# Side-chain changes in a nanobody against UPF0235 protein FJM51_12160

Target, from Paracoccaceae: MARQPPAPTAPRPWKEVPGGVELAVRLTPRGGRAAIDGLAEAGGQPVLRVRVSAPPVEGAANAALIACLSDLLGLPRSAITLLAGERARVKRLRLLAPGIAERLEAIAAGL

Starting nanobody: EVQLVESGGGVVQPGGSLRLSCVASRIIVSRRSMAWYRQTPGNQRDWLATIAKNGRTFYADSVKGRFTVSRDNAKNTVYLQMNSLRPEDTALYYCRDLILGYWGQGTLVTVSS

Backbone model:
Amino acid sequence: MARQPPAPTAPRPWKEVPGGVELAVRLTPRGGRAAIDGLAEAGGQPVLRVRVSAPPVEGAANAALIACLSDLLGLPRSAITLLAGERARVKRLRLLAPGIAERLEAIAAGL
Amino acid sequence: EVQLVESGGGVVQPGGSLRLSCVASRIIVSRRSMAWYRQTPGNQRDWLATIAKNGRTFYADSVKGRFTVSRDNAKNTVYLQMNSLRPEDTALYYCRDLILGYWGQGTLVTVSS
């Protein structure tokens, strides 16, 4: 599918890596329905804002985030690895799947 | 409360076509990214197609060229036109508001001889 010359692209909270992407997320626990809240910056770096219903207990919120991304992107949970930020609100995850950058772009285009 | 109602599923022969509809309430589909997913028993829901609020469309490789997502803003409805259907397309089909994460209840598509 041919593309027009691109307008300047906003910085993305992911970067491509072999086999997938690394994604930066700012997680909000106790947020009701799991959802994407938008794009933001943390320390000058782009992040995807995600909220989950799980309480702010470390293991529960992280598990809920992985489940949310698994469901949103159509990935098995085993394809999603928490790389950093286990106890922090800003987390970095690796997502390994064919075409994952395109799926994330589809989400970002609606933000 | 946001509601998404899918319809248009049914039984069709291989090579056939169906058009699914997703009627939304309490959100405006033209101001949201709306997406279609499908699910077979024992598997996760697979993303199929998205129509972004700016009108751009995106497709999974497995359906590119066969499925088309569109919307009718006056009817607050998102469509999935499915052509050249295969038995592997048999699934429960869902529409979704990608920002707030709302799902519909699904509409069943069965492709069989």

The site included two helical stretches of the target, one carrying D71 and L72 and the other running from E102 to I107. Beside them lay the target's tail, A109 to L111, and a loop carrying R33. The starting nanobody met this surface with its three CDR loops and with framework residues such as Y37 and W47.

All structures and effects on binding described here came from computation, not from experiments. Residues are numbered sequentially along each chain, without an antibody numbering scheme. Each variant was compared with its parent, the best design up to that point.

## S33T, Y59R and Y102H

Together, S33T, Y59R and Y102H were predicted to be about binding-neutral, and the parent was kept. In CDR1, T33 retained serine's hydrogen bond to the backbone of target G110 and also nestled against that residue. In CDR2, R59 only grazed target E102, as tyrosine had, while in CDR3, H102 added a hydrogen bond to target R33. Elsewhere, binder L98 gained contact with target L72, but binder R96 lost its salt bridge to target D71. These shifts may have cancelled out.

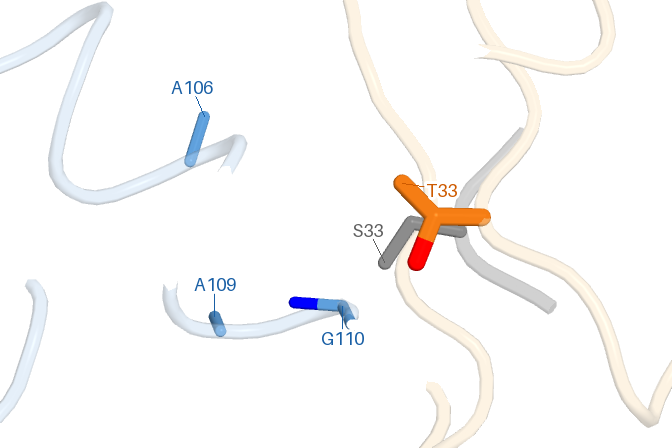
S33T near target A106, A109 and G110, with the old side chain in gray, the new one in orange and target residues in blue. Here and below, any dashes link polar atoms that lie close in one sampled model; a bond that most other predictions lack is treated as absent in the text.

## S33R

For S33R, the computed binding call was weakened relative to the parent. The serine had hydrogen-bonded to the backbone of target G110, and the arginine variant could not be placed reliably. A position so close to the target's main chain may have room for serine or threonine but not for a long, charged side chain.

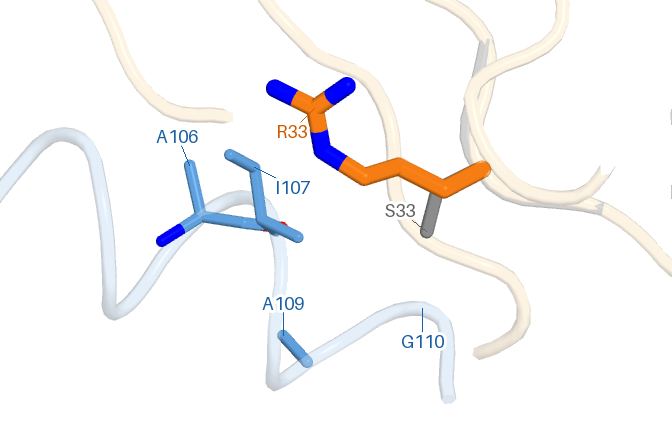
S33R laid onto the parent's pose, with target A106, I107, A109 and G110.

## Y59K, L100W and Y102Q

For binding to the target, Y59K, L100W and Y102Q were predicted to be jointly detrimental. In the parent, Y102 had rested against target R33, while Y59 and L100 made only glancing contacts. The variant had no dependable binding geometry. Losing the ring beside the arginine or adding bulk to CDR3 could have been responsible, but the effects could not be separated.

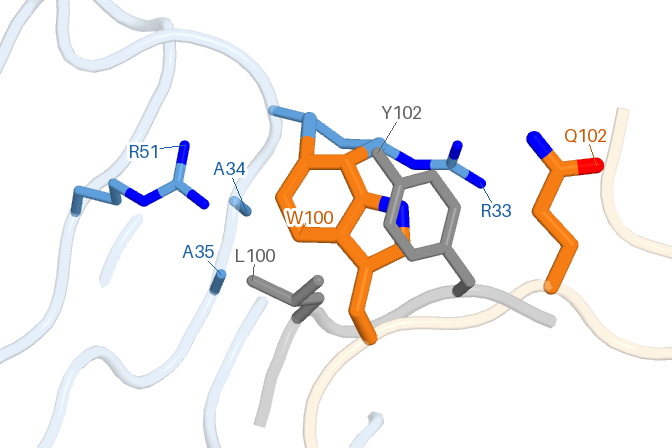
L100W and Y102Q with target R33, A34, A35 and R51.

## R56K and F58M

R56K with F58M was a predicted loss for binding. In the parent's CDR2, R56 had no steady partner, whereas F58 lay across target E105, A106 and A109. Alanines leave a shallow surface that a flat ring covers well, and flexible methionine may have been a poor substitute. With two changes and an uncertain complex, that explanation remained tentative.

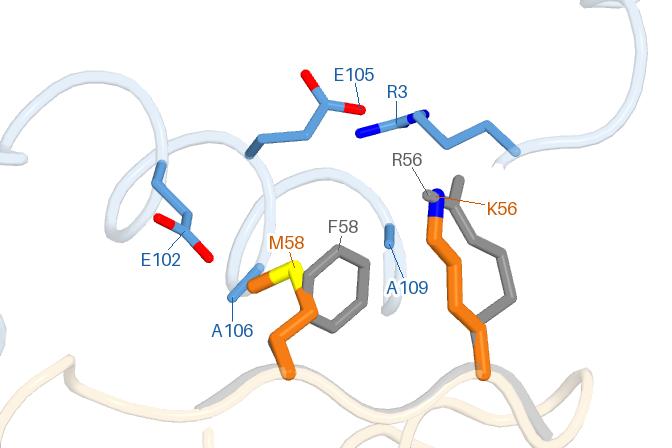
F58M and R56K laid onto the parent's pose, with target residues including E105, A106 and A109.

## A52F

The modelled call for A52F was weaker binding than the parent's. Binder A52, in CDR2, had sat directly against target A109, and with phenylalanine no convincing arrangement emerged. Two alanines in contact bring their backbones close together, probably too close to admit a ring.

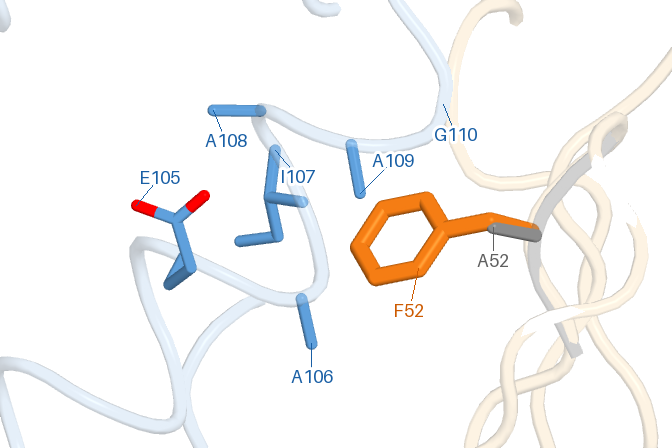
A52F laid onto the parent's pose, with target residues E105 to G110.

## L98T

For binding to the target, L98T was expected to be roughly neutral, so leucine stayed. This CDR3 residue had leaned on target I107, whereas the shorter threonine only brushed target L72. Full contact from a leucine was apparently dispensable here.

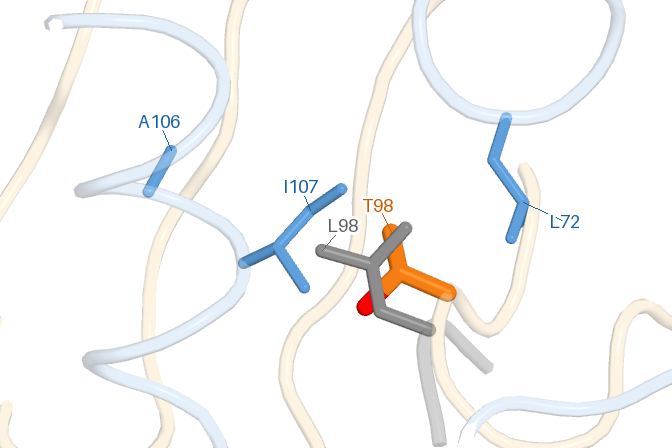
L98T with target L72, A106 and I107.

## R96Y

R96Y was a computed loss for binding. Binder R96, in CDR3, had formed a salt bridge with target D71 and lain against target L72. Tyrosine offers a nonpolar face but no positive charge, so it probably suited the acidic neighbour less well. The variant's placement was too uncertain to show what the ring did.

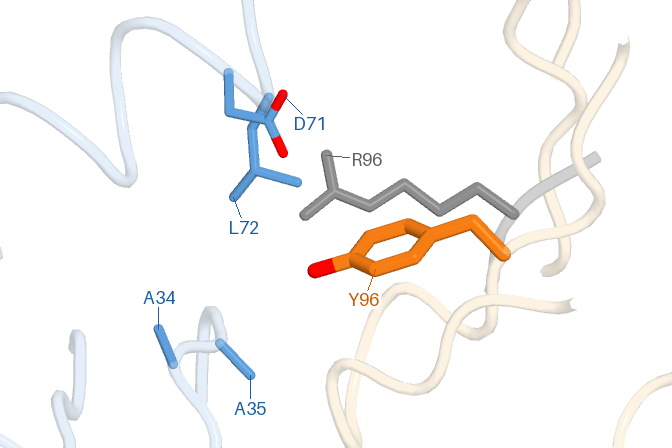
R96Y with target A34, A35, D71 and L72.

## L100N and G101L

With L100N and G101L, predicted binding improved relative to the parent, and both changes were carried forward. Binder N100 only skimmed the target, much as leucine had. Binder L101 kept the backbone hydrogen bond to target R33 and added contacts with target A34, A35 and I36, although binder R96 lost contact with target L72. Covering a nonpolar patch that glycine could not reach was the likeliest benefit, but neither change was tried alone.

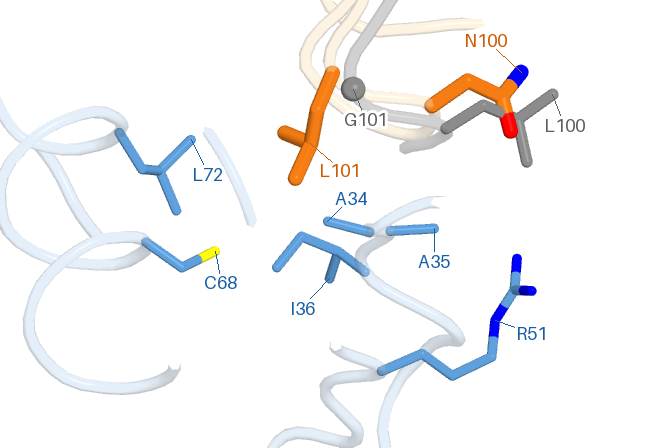
G101L and L100N with target A34, A35, I36, R51, C68 and L72.

## R32T

For binding to the target, R32T was predicted to be beneficial, and this variant became the parent. Neither arginine nor threonine at this CDR1 position touched the target steadily, so direct contacts did not explain the result. Elsewhere, binder Q44 settled against target G74 and binder K53 against target G110, suggesting an indirect adjustment of the fit.

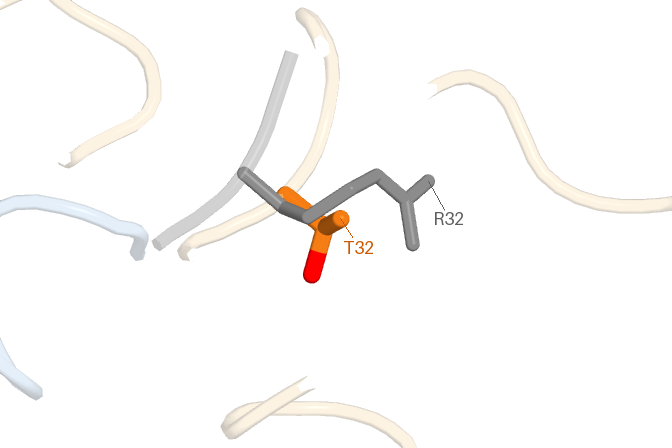
R32T, with no target residue close enough to be drawn.

## F58L

F58L was a modelled loss for binding. Where phenylalanine had spanned target E105, A106 and A109, leucine met E102 and A106. Binder A52 also lost its contact with target A109, and binder Q44 with target G74. A new hydrogen bond from binder S33 to the target A106 backbone and a contact between binder I99 and target I107 evidently did not compensate. This isolated change suggested that the ring's shape mattered beyond its hydrophobicity.

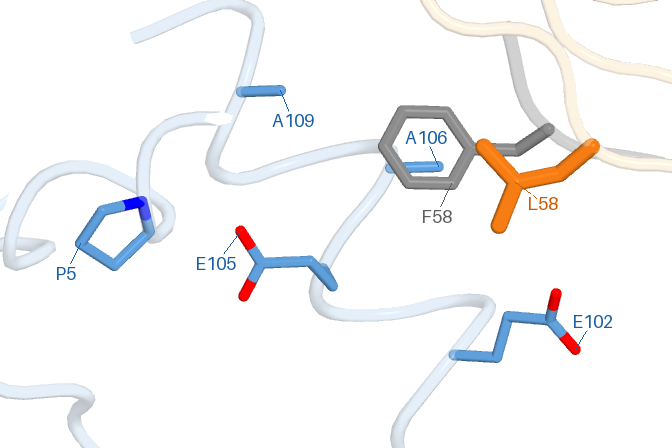
F58L with target P5, E102, E105, A106 and A109.

## S33T, K53R and T57L

For S33T, K53R and T57L together, the computed call was improved binding, and all three entered the parent. Binder R53, in CDR2, kept lysine's contact with target G110 and added a hydrogen bond to its backbone, a natural partner for a guanidinium group. Binder position 33 touched the target only lightly before and after, and position 57 had no steady contact. Elsewhere, binder Y102 gained a hydrogen bond to target R33. The new bonds may have helped, though no single change could be credited.

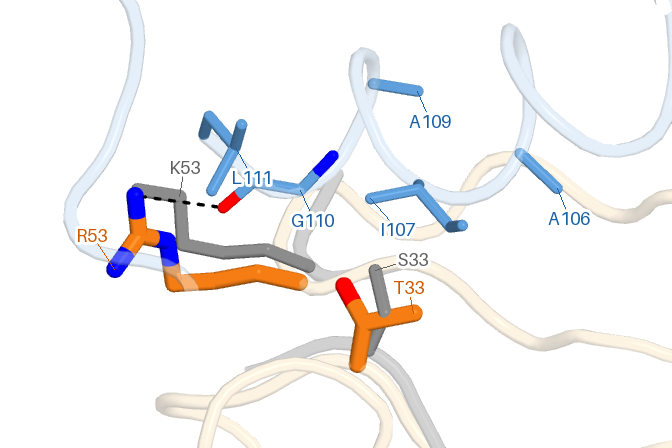
K53R and S33T with target A106, I107, A109, G110 and L111.

## F58W, L98Y and L101N

For binding to the target, F58W, L98Y and L101N were predicted to be severely detrimental, leaving no trustworthy model of the complex. The changes enlarged the ring over target E105, A106 and A109, added bulk near target I36, L72 and I107, and put a polar amide where leucine had covered target A34 and A35. Any of these could have spoiled the fit.

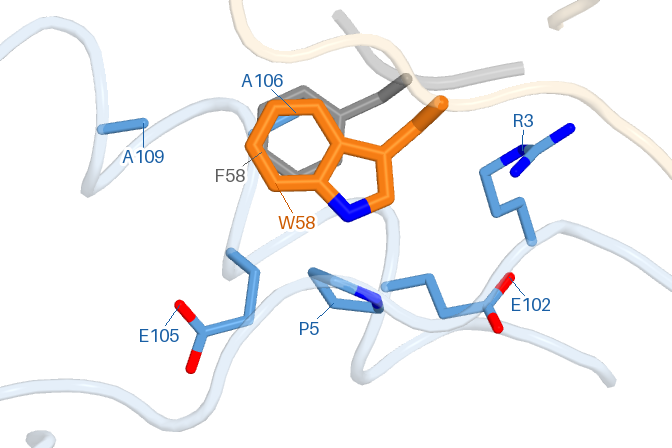
F58W with target residues including E102, E105, A106 and A109.

## I99E

I99E was a predicted gain for binding and was carried forward. This CDR3 position kept its main-chain hydrogen bond with the backbone of target I36 but gave up contact with target L111. Binder L98 gained contact with target L72, while binder R53 lost its hydrogen bond to target G110. The glutamate formed no salt bridge, and the contacts offered no clear reason for the gain.

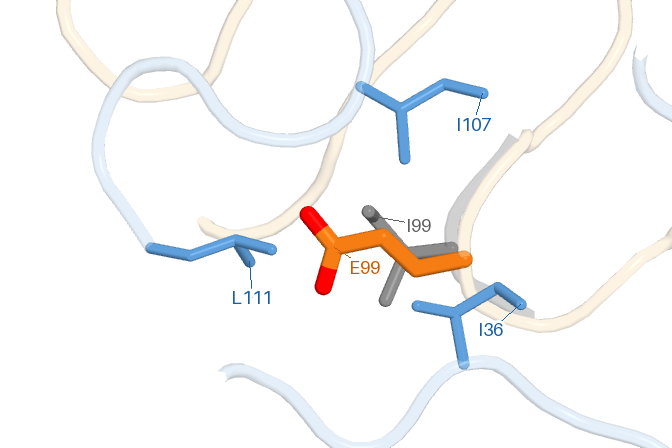
I99E with target I36, I107 and L111.

## F58D

With F58D, computed binding was greatly weakened relative to the parent, and the nanobody found no well-defined position. Aspartate removed the ring that had covered target E105, A106 and A109. It also put a negative charge near target E102 and E105, probably adding repulsion to the loss of nonpolar contact.

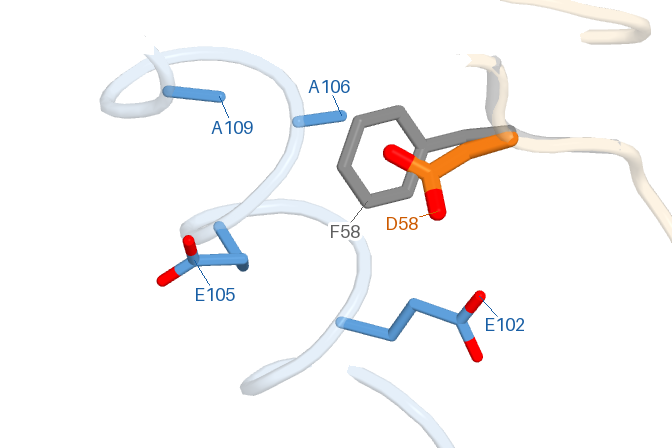
F58D laid onto the parent's pose, with target E102, E105, A106 and A109.

## R53Y and R96D

For binding to the target, R53Y with R96D was expected to be strongly detrimental. Binder R53 had lain along target G110 and L111, and binder R96 had paired with target D71. No reliable complex emerged for the variant. Turning a salt bridge into two facing acids was a plausible cause, though the tyrosine may have contributed.

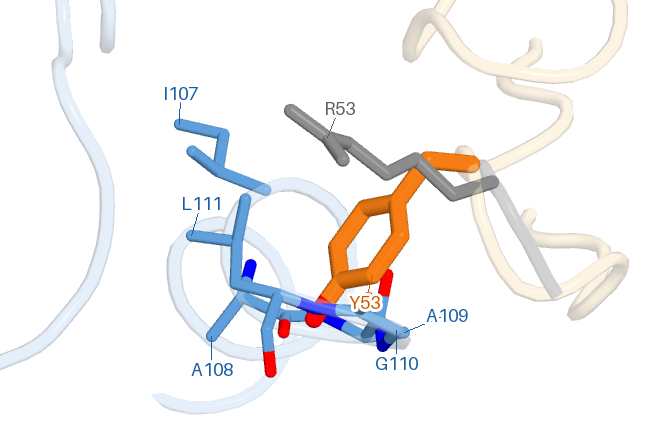
R53Y laid onto the parent's pose, with target residues I107 to L111.

## L98F

L98F was a large predicted loss for binding. Leucine had fitted against target L72, whereas the phenylalanine variant could not be positioned with confidence. Since the smaller threonine had been tolerated in an earlier parent, limited space seemed the likeliest constraint.

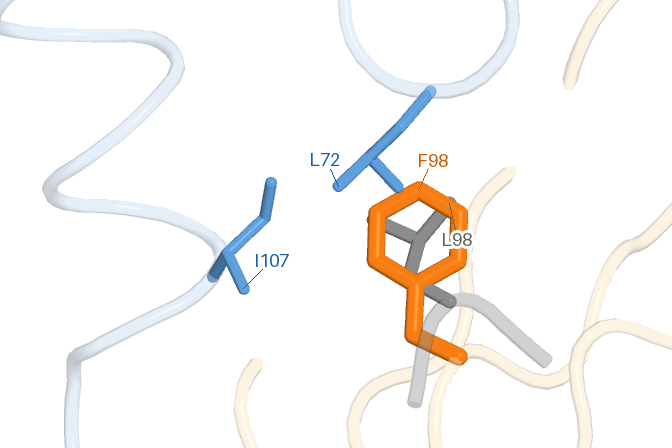
L98F laid onto the parent's pose, with target L72 and I107.

## F58W and L101W

For F58W with L101W, the modelled call was far weaker binding than the parent's, with no settled geometry. Tryptophans replaced both the ring over target E105, A106 and A109 and the leucine against target A34 and A35. Either might have been too large, and neither was tried alone.

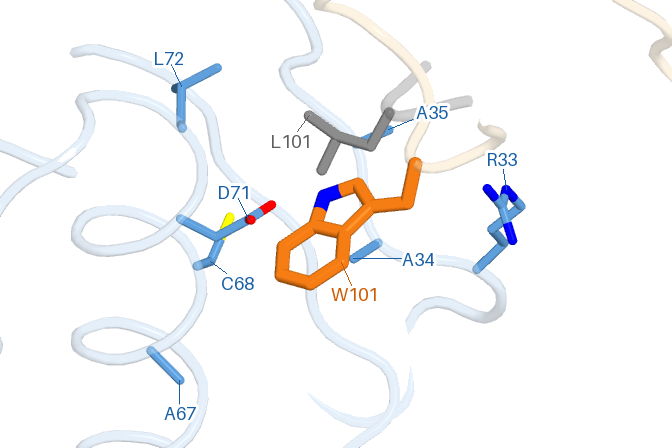
L101W laid onto the parent's pose, with target residues including R33, A34, A35 and L72.

## The final design

The best design overall was the variant that introduced I99E. It carried R32T, S33T, K53R, T57L, I99E, L100N and G101L, had a confidently modelled interface, and was predicted to bind far better than the starting nanobody.

Final nanobody: EVQLVESGGGVVQPGGSLRLSCVASRIIVSRTTMAWYRQTPGNQRDWLATIARNGRLFYADSVKGRFTVSRDNAKNTVYLQMNSLRPEDTALYYCRDLENLYWGQGTLVTVSS

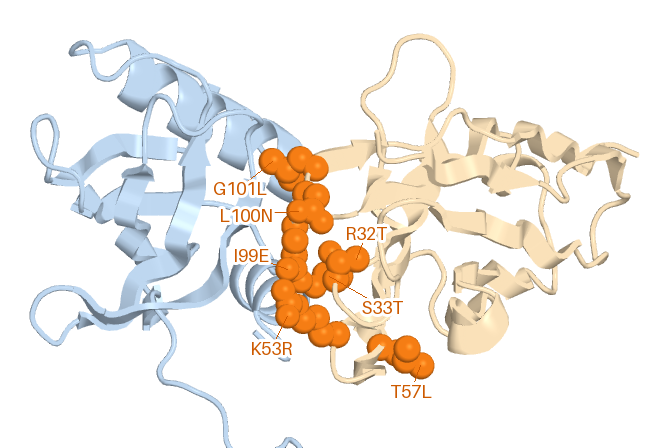
The final complex, with the target in pale blue, the binder in pale orange and side chains that differ from the start as orange spheres.

## What this target wants from a binder

Along the target's last helix and tail, the predictions favored phenylalanine at binder position 58, covering target E105, A106 and A109, and a small residue at 52, against target A109. Serine or threonine suited binder position 33. In the final model, binder R53 lay along the tail and binder R56 paired with target E105, although neither contribution was isolated.

In CDR3, the predictions favored arginine at 96, opposite target D71, and a modest side chain at 98, near target L72. Positions 99 to 101 made backbone hydrogen bonds to target I36 and R33, with glutamate preferred over isoleucine at 99. Leucine at 101, introduced with asparagine at 100, covered target A34 and A35, while binder Y102 rested against target R33. Away from direct contact, threonine was preferred over arginine at binder position 32.

The predictions argued against aromatic bulk at binder positions 52 and 98, arginine at 33, loss of the positive charge at 96, and replacement of F58, especially by an acid. Every variant that added tryptophan also fared worse, though always with more than one change present.